# Mutations of a minibinder against a halobacterial output domain-containing protein

The starting design is a 64-residue minibinder that lays its first strand alongside a strand of its target, a halobacterial output domain-containing protein from Halobacteria. All structures and binding outcomes described here are computed predictions, not measurements.

Target sequence: MTDDADPRADGDSGADQGPGDTFGVGIQVTAEEFRFVVHVPSDIDAGWTDPEAFQRRIEATTWEVLDREETLRAVGATAEEGETVTLGTVTMRPDGTVVSHGLAAPGRD

Starting design: SKRLYLLIVFRTKDEPEEVRKTKKKADKIVESIKKSKYYKLERVEVEPDKYGYVNIYIYYYYAN

The two are predicted to dock like this:
Amino acid sequence: MTDDADPRADGDSGADQGPGDTFGVGIQVTAEEFRFVVHVPSDIDAGWTDPEAFQRRIEATTWEVLDREETLRAVGATAEEGETVTLGTVTMRPDGTVVSHGLAAPGRD
Amino acid sequence: SKRLYLLIVFRTKDEPEEVRKTKKKADKIVESIKKSKYYKLERVEVEPDKYGYVNIYIYYYYAN
């Protein structure tokens, strides 16, 4: 029985705000430009109705955690053309709340 | 100013119902991008991979 010592969280009144969805974040290297890549989880909640909101939030979170210029320089120095270098993940709820993230520049971990 | 290119990727099992469900989700994203004053759609690609999945790639960029 793996019922943890932790009871169901009492602050879970909306239950379904839930743990959110986890998006992958990466940078694809091209000959002339970089692409900010968002990988959408296959089981994403149907409540996600505004892609502009999640895209901008994920970008904002990424650049709050990582230095954009330093990160792009590191990616450019380590990636092959056409390669996507992972930066990690961002977990968000459909209301735009960032629950957690695990972001790291390449060569730093 | 410098353009930032963008890519959204969906991946699902290569099974008809899973592909249809995933395409519907992707289509909502595509429609939102088309209506956006911030973004421009570049292209959409649908590619099966060798691991038994279908990938949907939505390429887009900032309008200004």
């Amino acid at each position: 029985m793996t019922d943890d010592a932790d009871p169901r969280a009492d602050g879970d009144s909306g239950a379904d705000q839930g743990p959110g969805d986890t998006f992958g974040v990466g940078i694809q290297v091209t000959a002339e430009e970089f692409r900010f890549v968002v990988h959408v989880p296959s089981d994403i909640d149907a409540g996600w109705t505004d892609p502009e909101a999640f895209q901008r939030r994920i970008e904002a979170t990424t650049w709050e955690v990582l230095d954009r210029e330093e990160t792009l320089r590191a990616v450019g120095a380590t990636a092959e053309e056409g390669e996507t270098v992972t930066l990690g993940t961002v977990t968000m709820r459909p209301d735009g709340t960032v629950v957690s993230h695990g972001l790291a520049a390449p060569g730093r971990d | 100013s410098k353009r930032l290119y963008l890519l959204i990727v969906f991946r699902t099992k290569d099974e008809p119902e899973e592909v249809r469900k995933t395409k519907k989700k992707a289509d909502k994203i595509v429609e939102s991008i088309k209506k956006s004053k911030y973004y421009k759609l570049e292209r959409v690609e649908v590619e099966p991979d060798k691991y038994g999945y279908v990938n949907i790639y939505i390429y887009y960029y900032y309008a200004n």

Binder Tyr5, Leu7 and Val9 form backbone hydrogen bonds along target Phe36, Val38 and Val40. The binder's helix rests against target Ile44, Pro51 and Phe54, while its second and third strands reach target Arg35, Glu52, Gln55 and Glu59. Each round mutates the best design so far and is compared with it.

1. Mutating leucine 7 to valine and isoleucine 8 to valine is predicted to be unfavorable for binding. Binder Val7 keeps the backbone bonds to target Phe36 and Val38, but Val8 no longer reaches target Phe54 and only grazes its other neighbors. Lost hydrophobic packing is a plausible cause, although the two mutations are not separated. Neither is kept.

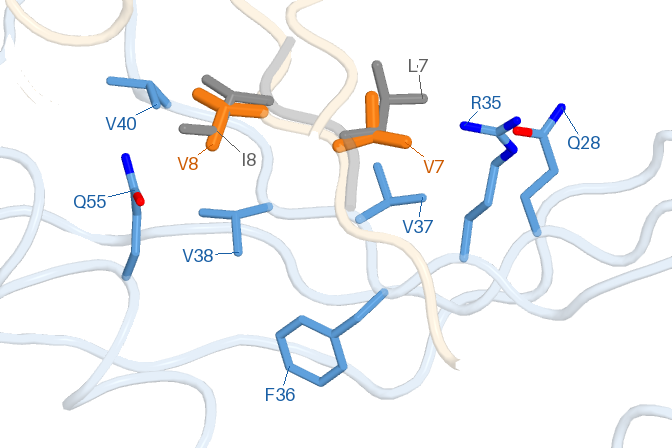
Leucine 7 to valine and isoleucine 8 to valine near target Phe36, Val37, Val38 and Val40, with old side chains gray, new ones orange and target residues blue. Here and below, any dashes link polar atoms that lie close in one sampled model; only those that persist from model to model count as bonds in the text.

2. With leucine 7 changed to proline and isoleucine 29 to arginine, predicted binding would be severely compromised. The binder adopts a different pose, in which position 7 loses its backbone bond to target Val38, and position 29 leaves target Pro51 and Phe54 for a salt bridge with target Glu33. Proline lacks an amide hydrogen and may disrupt strand pairing, while arginine may suit the hydrophobic patch poorly. Both are dropped.

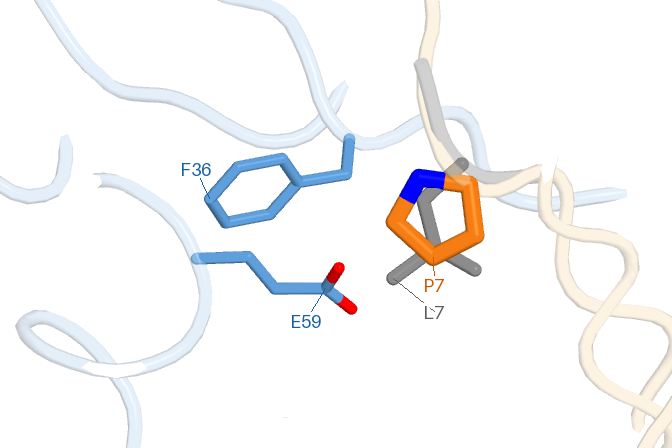
Leucine 7 to proline with target Phe36 and Glu59, the old binder laid onto the new pose.

3. After mutation of valine 9 to methionine, the binder is expected to bind much as before. Methionine preserves the backbone bonds to target Val38 and Val40 and still lies against target His39, suggesting that either side chain can fill this role. The starting design remains the best so far.

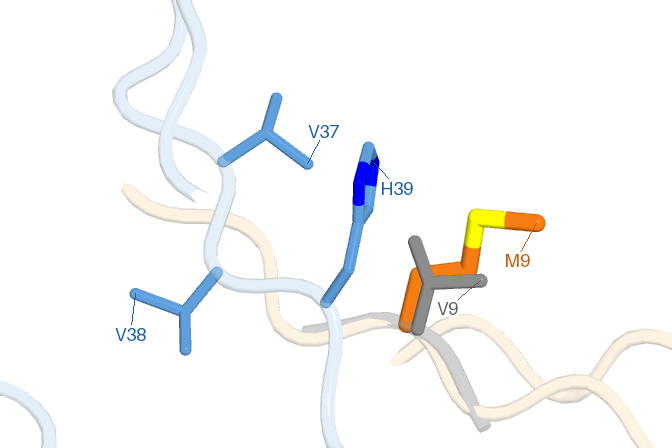
Valine 9 to methionine beside target Val37, Val38 and His39.

4. When glutamate 42 becomes histidine and tyrosine 59 becomes alanine, modelled engagement with the target fades sharply. Both original residues meet target Arg35, the glutamate through a salt bridge and the tyrosine through packing, and neither replacement holds a stable contact. Removing both partners of this arginine probably explains the loss, and the pair is discarded.

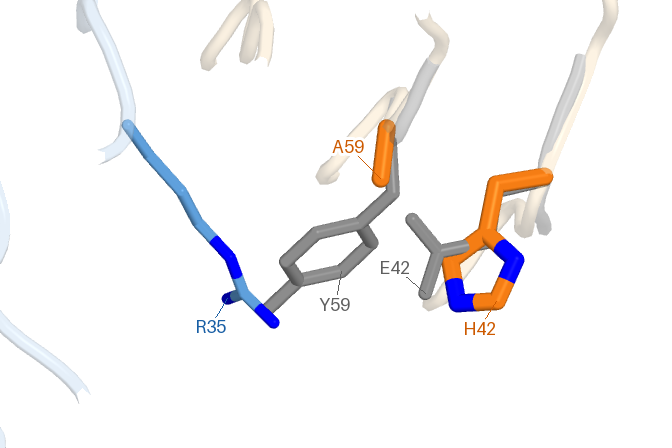
Tyrosine 59 to alanine and glutamate 42 to histidine around target Arg35.

5. Changing lysine 2 to arginine and isoleucine 29 to valine is predicted to favor binding. Where the lysine has no lasting contact, binder Arg2 lies against target Glu32, Glu33 and Phe34. Binder Val29 retains the packing on target Pro51 and Phe54. The new contact with an acidic loop is the likelier source of the gain, though it is not isolated. Both mutations are carried forward.

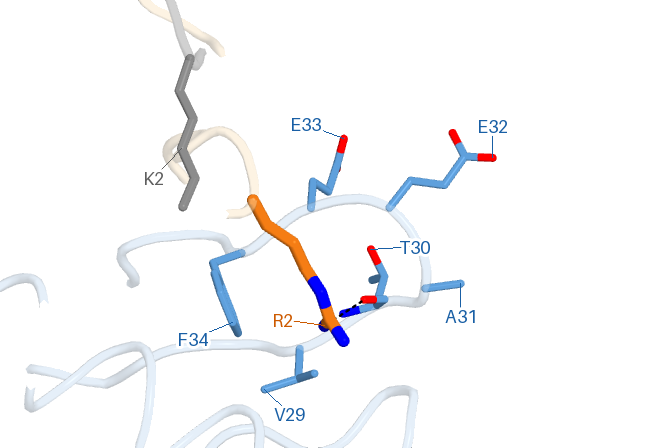
Lysine 2 to arginine near target Glu32, Glu33 and Phe34, the old binder laid onto the new pose.

6. With tyrosine 5 changed to arginine and glutamate 42 to tyrosine, predicted binding would improve. Binder Arg5 keeps the backbone bonds to target Phe34 and Phe36 and adds a salt bridge to target Glu33. Binder Tyr42 gives up the bridge to target Arg35 without a steady replacement, so the new charge pair may outweigh the old. This variant becomes the best design so far.

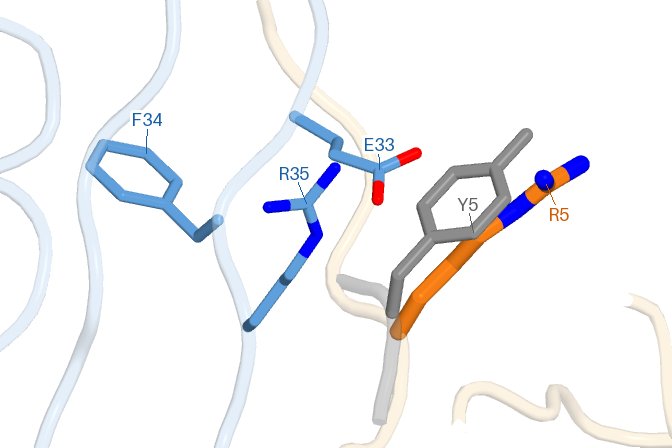
Tyrosine 5 to arginine beside target Glu33, Phe34 and Arg35.

7. After mutation of serine 32 to glutamate and tyrosine 59 to glutamate, the binder is expected to bind far more loosely. At position 32, a hydrogen bond to target Asp50 gives way to two neighboring negative charges. Position 59 trades packing on target Arg35 for a salt bridge. Repulsion, loss of the aromatic ring or both may be responsible, and neither mutation is retained.

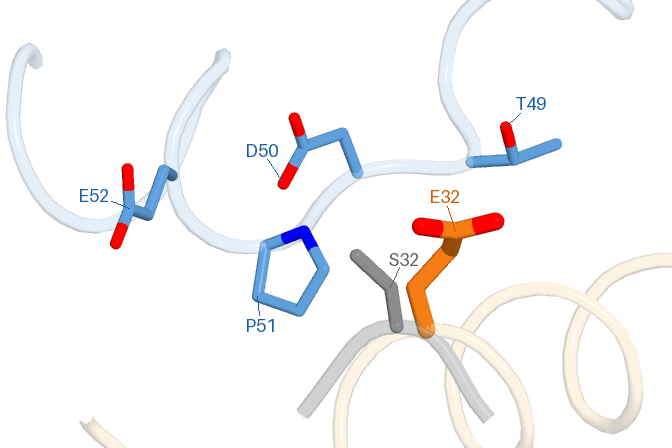
Serine 32 to glutamate near target Thr49, Asp50, Pro51 and Glu52.

8. When tyrosine 39 becomes glutamate and tyrosine 42 becomes tryptophan, modelled engagement weakens. Binder Glu39 puts a negative charge beside target Glu52, where the tyrosine ring otherwise rests. Binder Trp42 gains packing against target Glu33 and Arg35, apparently too little to compensate. The best design so far is unchanged.

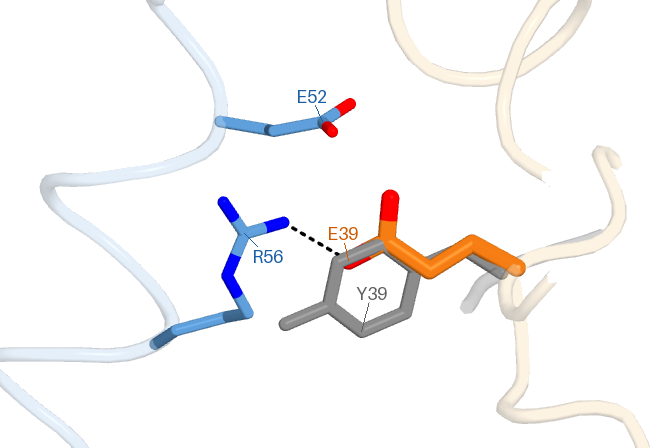
Tyrosine 39 to glutamate near target Glu52 and Arg56.

9. Mutating arginine 5 to phenylalanine and leucine 6 to methionine is predicted to be strongly unfavorable for binding. The salt bridge to target Glu33 disappears. Binder Met6 presses on target Gln55 and Glu59, which leucine only brushes, while binder Tyr60 and Tyr62 lose their hydrogen bonds to those same residues. Lost charge pairing and crowding could both contribute. The pair is dropped.

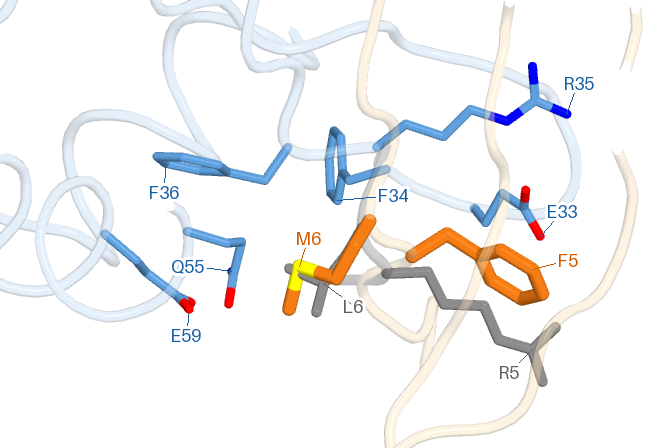
Arginine 5 to phenylalanine and leucine 6 to methionine with target Glu33, Phe36, Gln55 and Glu59.

10. With tyrosine 39 changed to arginine, predicted binding would be greatly compromised. The tyrosine rests on target Glu52, whereas arginine finds no stable partner despite its complementary charge. Binder Tyr60 also loses its hydrogen bond to target Gln55. This single mutation suggests that ring packing matters more here than charge, and the tyrosine stays.

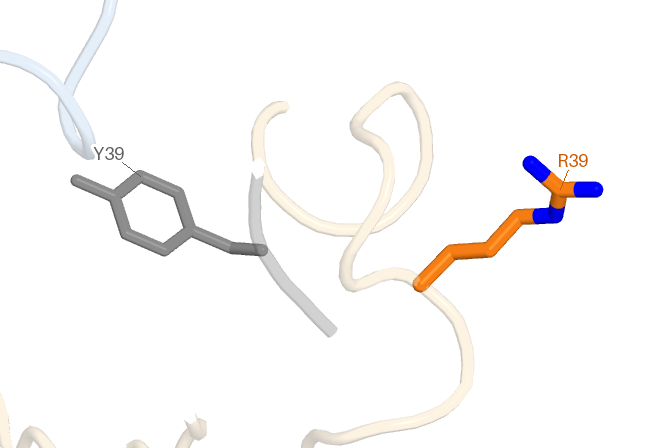
Tyrosine 39 to arginine, the old binder laid onto the new pose, with no target residue near enough to draw.

11. After mutation of serine 32 to threonine and tyrosine 62 to isoleucine, the binder is expected to bind more loosely. Binder Thr32 still touches target Pro51 but lacks the hydrogen bond to target Asp50, and isoleucine cannot replace the tyrosine's bond to target Glu59. Binder Lys25 also releases the backbone of target Ser42. These polar losses probably add up, and the variant is set aside.

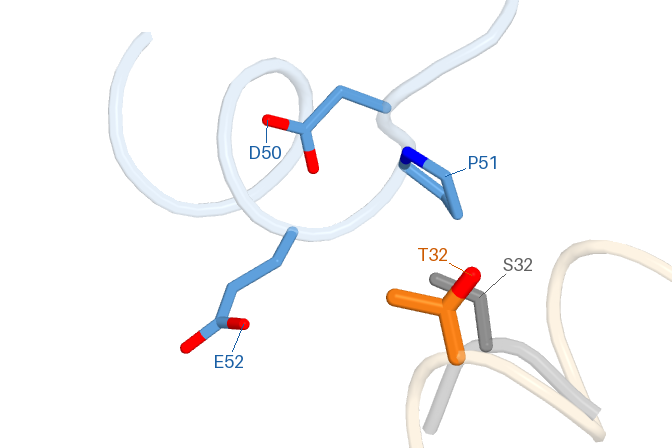
Serine 32 to threonine beside target Asp50, Pro51 and Glu52.

12. When arginine 5 becomes glutamate and leucine 7 becomes phenylalanine, modelled engagement falls steeply. The binder cannot be placed reliably, so contacts offer no explanation. On chemical grounds, glutamate could repel target Glu33, and phenylalanine could be too bulky beside target Arg35 and Val37. Neither is kept.

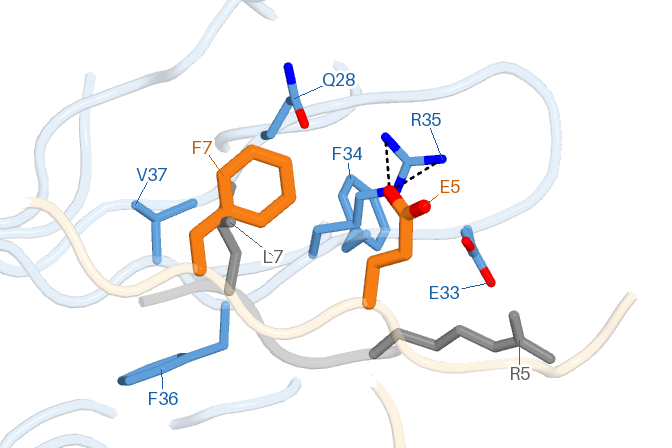
Leucine 7 to phenylalanine and arginine 5 to glutamate with target Glu33, Arg35 and Val37.

13. Changing tyrosine 60 to phenylalanine is predicted to be favorable for binding. The ring remains against target Gln55, while the hydroxyl and its hydrogen bond are gone. The contacts alone do not explain the gain; possibly the bond does not repay the cost of removing water from the hydroxyl. Phe60 joins the best design so far.

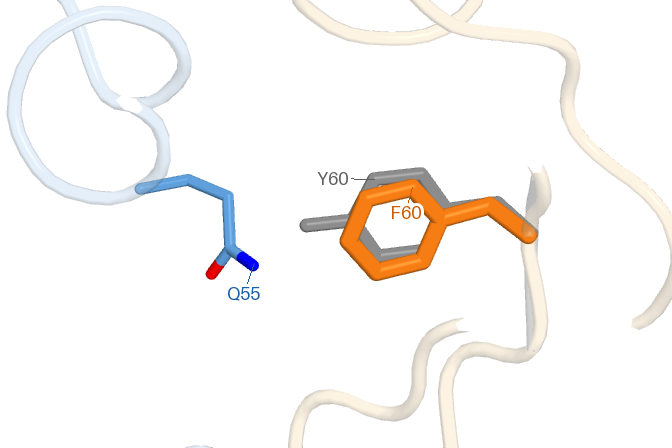
Tyrosine 60 to phenylalanine beside target Gln55.

14. With valine 9 changed to leucine and tyrosine 38 to tryptophan, predicted binding would suffer heavily. Binder Leu9 lacks the backbone bond to target Val40, and binder Trp38 loses the tyrosine's packing on target Arg56. Binder Leu4, Leu6 and Leu7 also shed contacts, suggesting that the first strand sits less snugly. Either mutation could be responsible, and both are discarded.

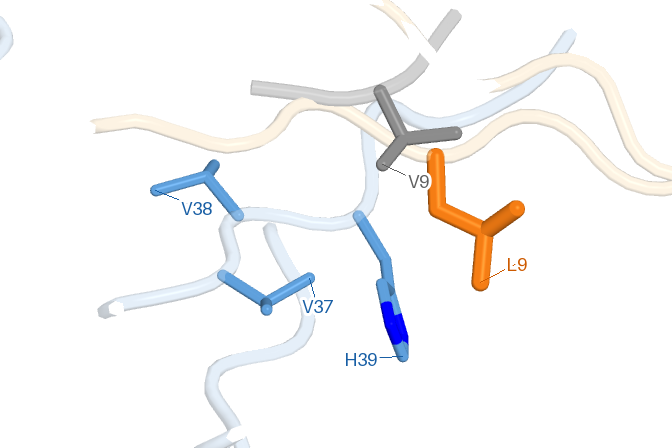
Valine 9 to leucine beside target Val37, Val38 and His39.

15. After mutation of arginine 3 to aspartate and isoleucine 8 to methionine, the binder is expected to bind about as before. Position 3 bonds to target Phe34 through its backbone, which may explain why charge reversal is tolerated. Binder Met8 extends its packing from target Gln55 to target Val40 and Phe54, with no evident net benefit. Neither is carried forward.

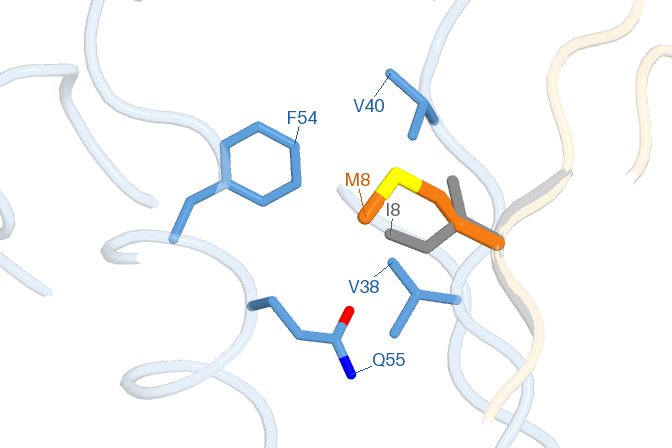
Isoleucine 8 to methionine among target Val38, Val40, Phe54 and Gln55.

16. When arginine 2 becomes methionine and tyrosine 39 becomes lysine, modelled engagement fades. Binder Met2 gains a backbone bond to target Arg68 but loses contact with target Thr30 and Glu32. In the best design so far, Tyr39 spans target Glu52, Gln55, Arg56 and Glu59, hydrogen bonding to the last. Lysine instead forms a salt bridge with target Glu52 while sitting near the positive Arg56, probably a poor exchange. Both mutations are dropped.

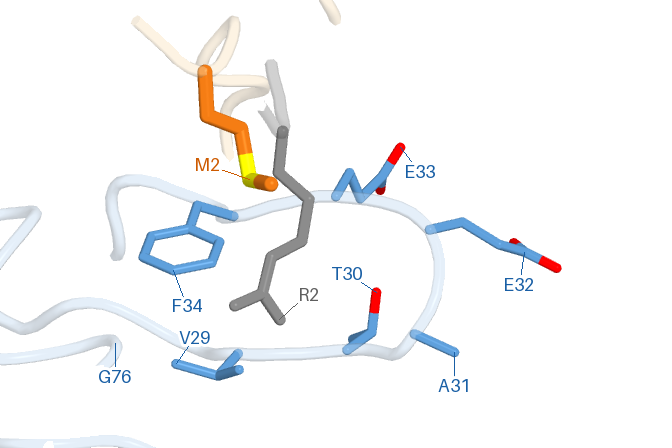
Arginine 2 to methionine near target Thr30, Glu32, Glu33 and Phe34.

17. Mutating arginine 5 to tyrosine and tyrosine 39 to leucine is predicted to be unfavorable for binding. Binder Tyr5 maintains strand pairing but cannot form the salt bridge to target Glu33. Binder Leu39 touches only Glu52 on the target helix. Either loss could account for the result, and neither mutation is retained.

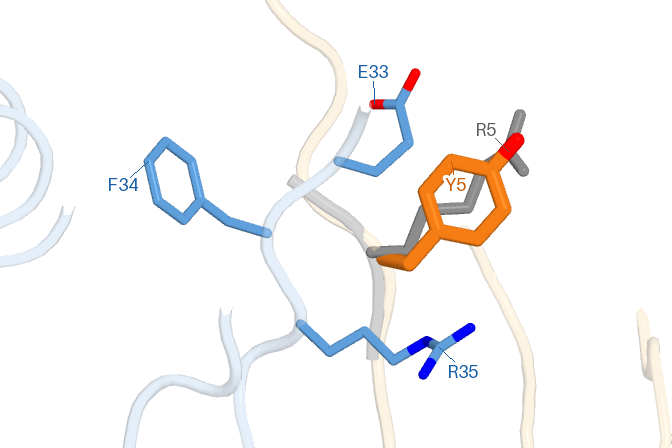
Arginine 5 to tyrosine beside target Glu33, Phe34 and Arg35.

18. With leucine 6 changed to tryptophan and lysine 25 to glutamine, predicted binding would be severely compromised. Binder Trp6 stays on target Phe36 and adds contacts with target Gln55 and Glu59, but binder Ile8, Ser32 and Tyr38 lose contacts along that helix, perhaps displaced by the large ring. Binder Gln25 loses the bond to target Ser42 and scarcely reaches target Ile44. The effects cannot be separated, and the variant is set aside.

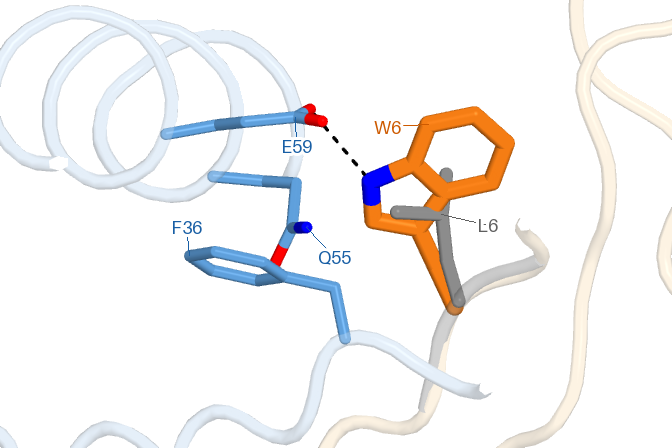
Leucine 6 to tryptophan among target Phe36, Gln55 and Glu59.

19. After mutation of leucine 7 to methionine, the binder is expected to bind much as before. Methionine no longer lies against target Arg35, but keeps the packing on target Val37 and the backbone bonds to target Phe36 and Val38. A flexible hydrophobic side chain of similar size appears sufficient. The leucine is retained.

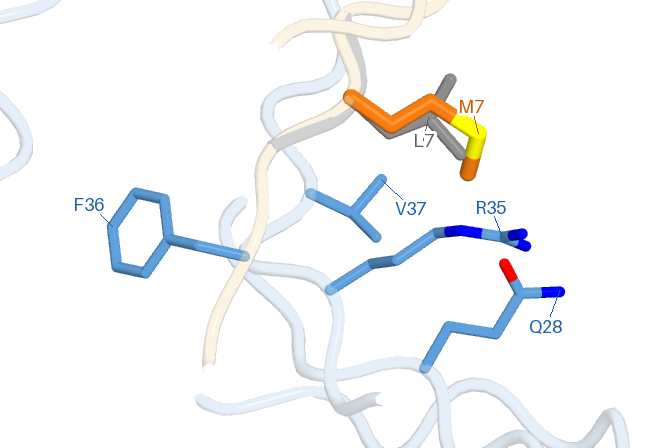
Leucine 7 to methionine near target Gln28, Arg35, Phe36 and Val37.

The best design overall is that of round 13, which is predicted to bind far better than the start. It carries lysine 2 to arginine, tyrosine 5 to arginine, isoleucine 29 to valine, glutamate 42 to tyrosine and tyrosine 60 to phenylalanine, and its interface is modelled with confidence.

Final design: SRRLRLLIVFRTKDEPEEVRKTKKKADKVVESIKKSKYYKLYRVEVEPDKYGYVNIYIYFYYAN

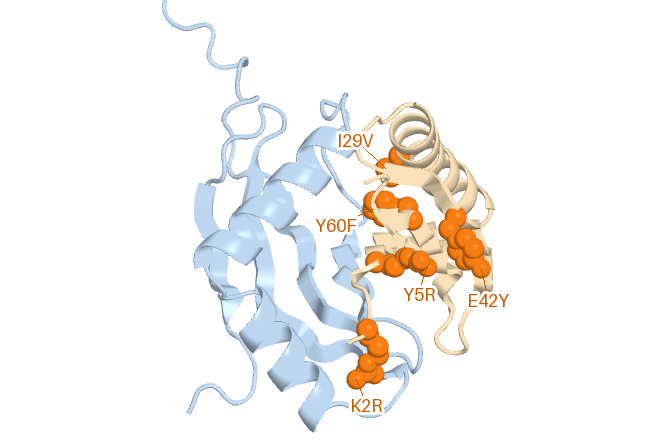
The whole final complex, with the target pale blue, the binder pale orange and side chains that differ from the start as orange spheres.

Against this target, the predictions favor a binder strand that pairs through its backbone, at positions 3, 5, 7 and 9, with target Phe34 through Val40. Medium-sized hydrophobic side chains suit binder positions 6 to 9, with methionine tolerated at 7, 8 and 9. Arginines at binder positions 2 and 5 complement the acidic target loop at Glu32 and Glu33, although neither is tested alone.

Along the target helix from Pro51 to Glu59, single mutations support tyrosine over arginine at binder position 39 and phenylalanine over tyrosine at 60. Every variant replacing binder Tyr39 ranks lower. The favored design also keeps its Lys25 at target Ser42, a small Ser32 by target Pro51, and its Tyr38, Tyr59 and Tyr62 against target Arg56, Arg35 and Glu59, respectively.

With the caution due to paired mutations, the predictions argue against proline in the pairing strand, bulky aromatics at binder positions 6 and 7, methionine at 6, and acidic side chains facing target Glu33, Asp50 or Glu52. They also disfavor trading the tyrosine packing at binder positions 39 and 59 for a salt bridge.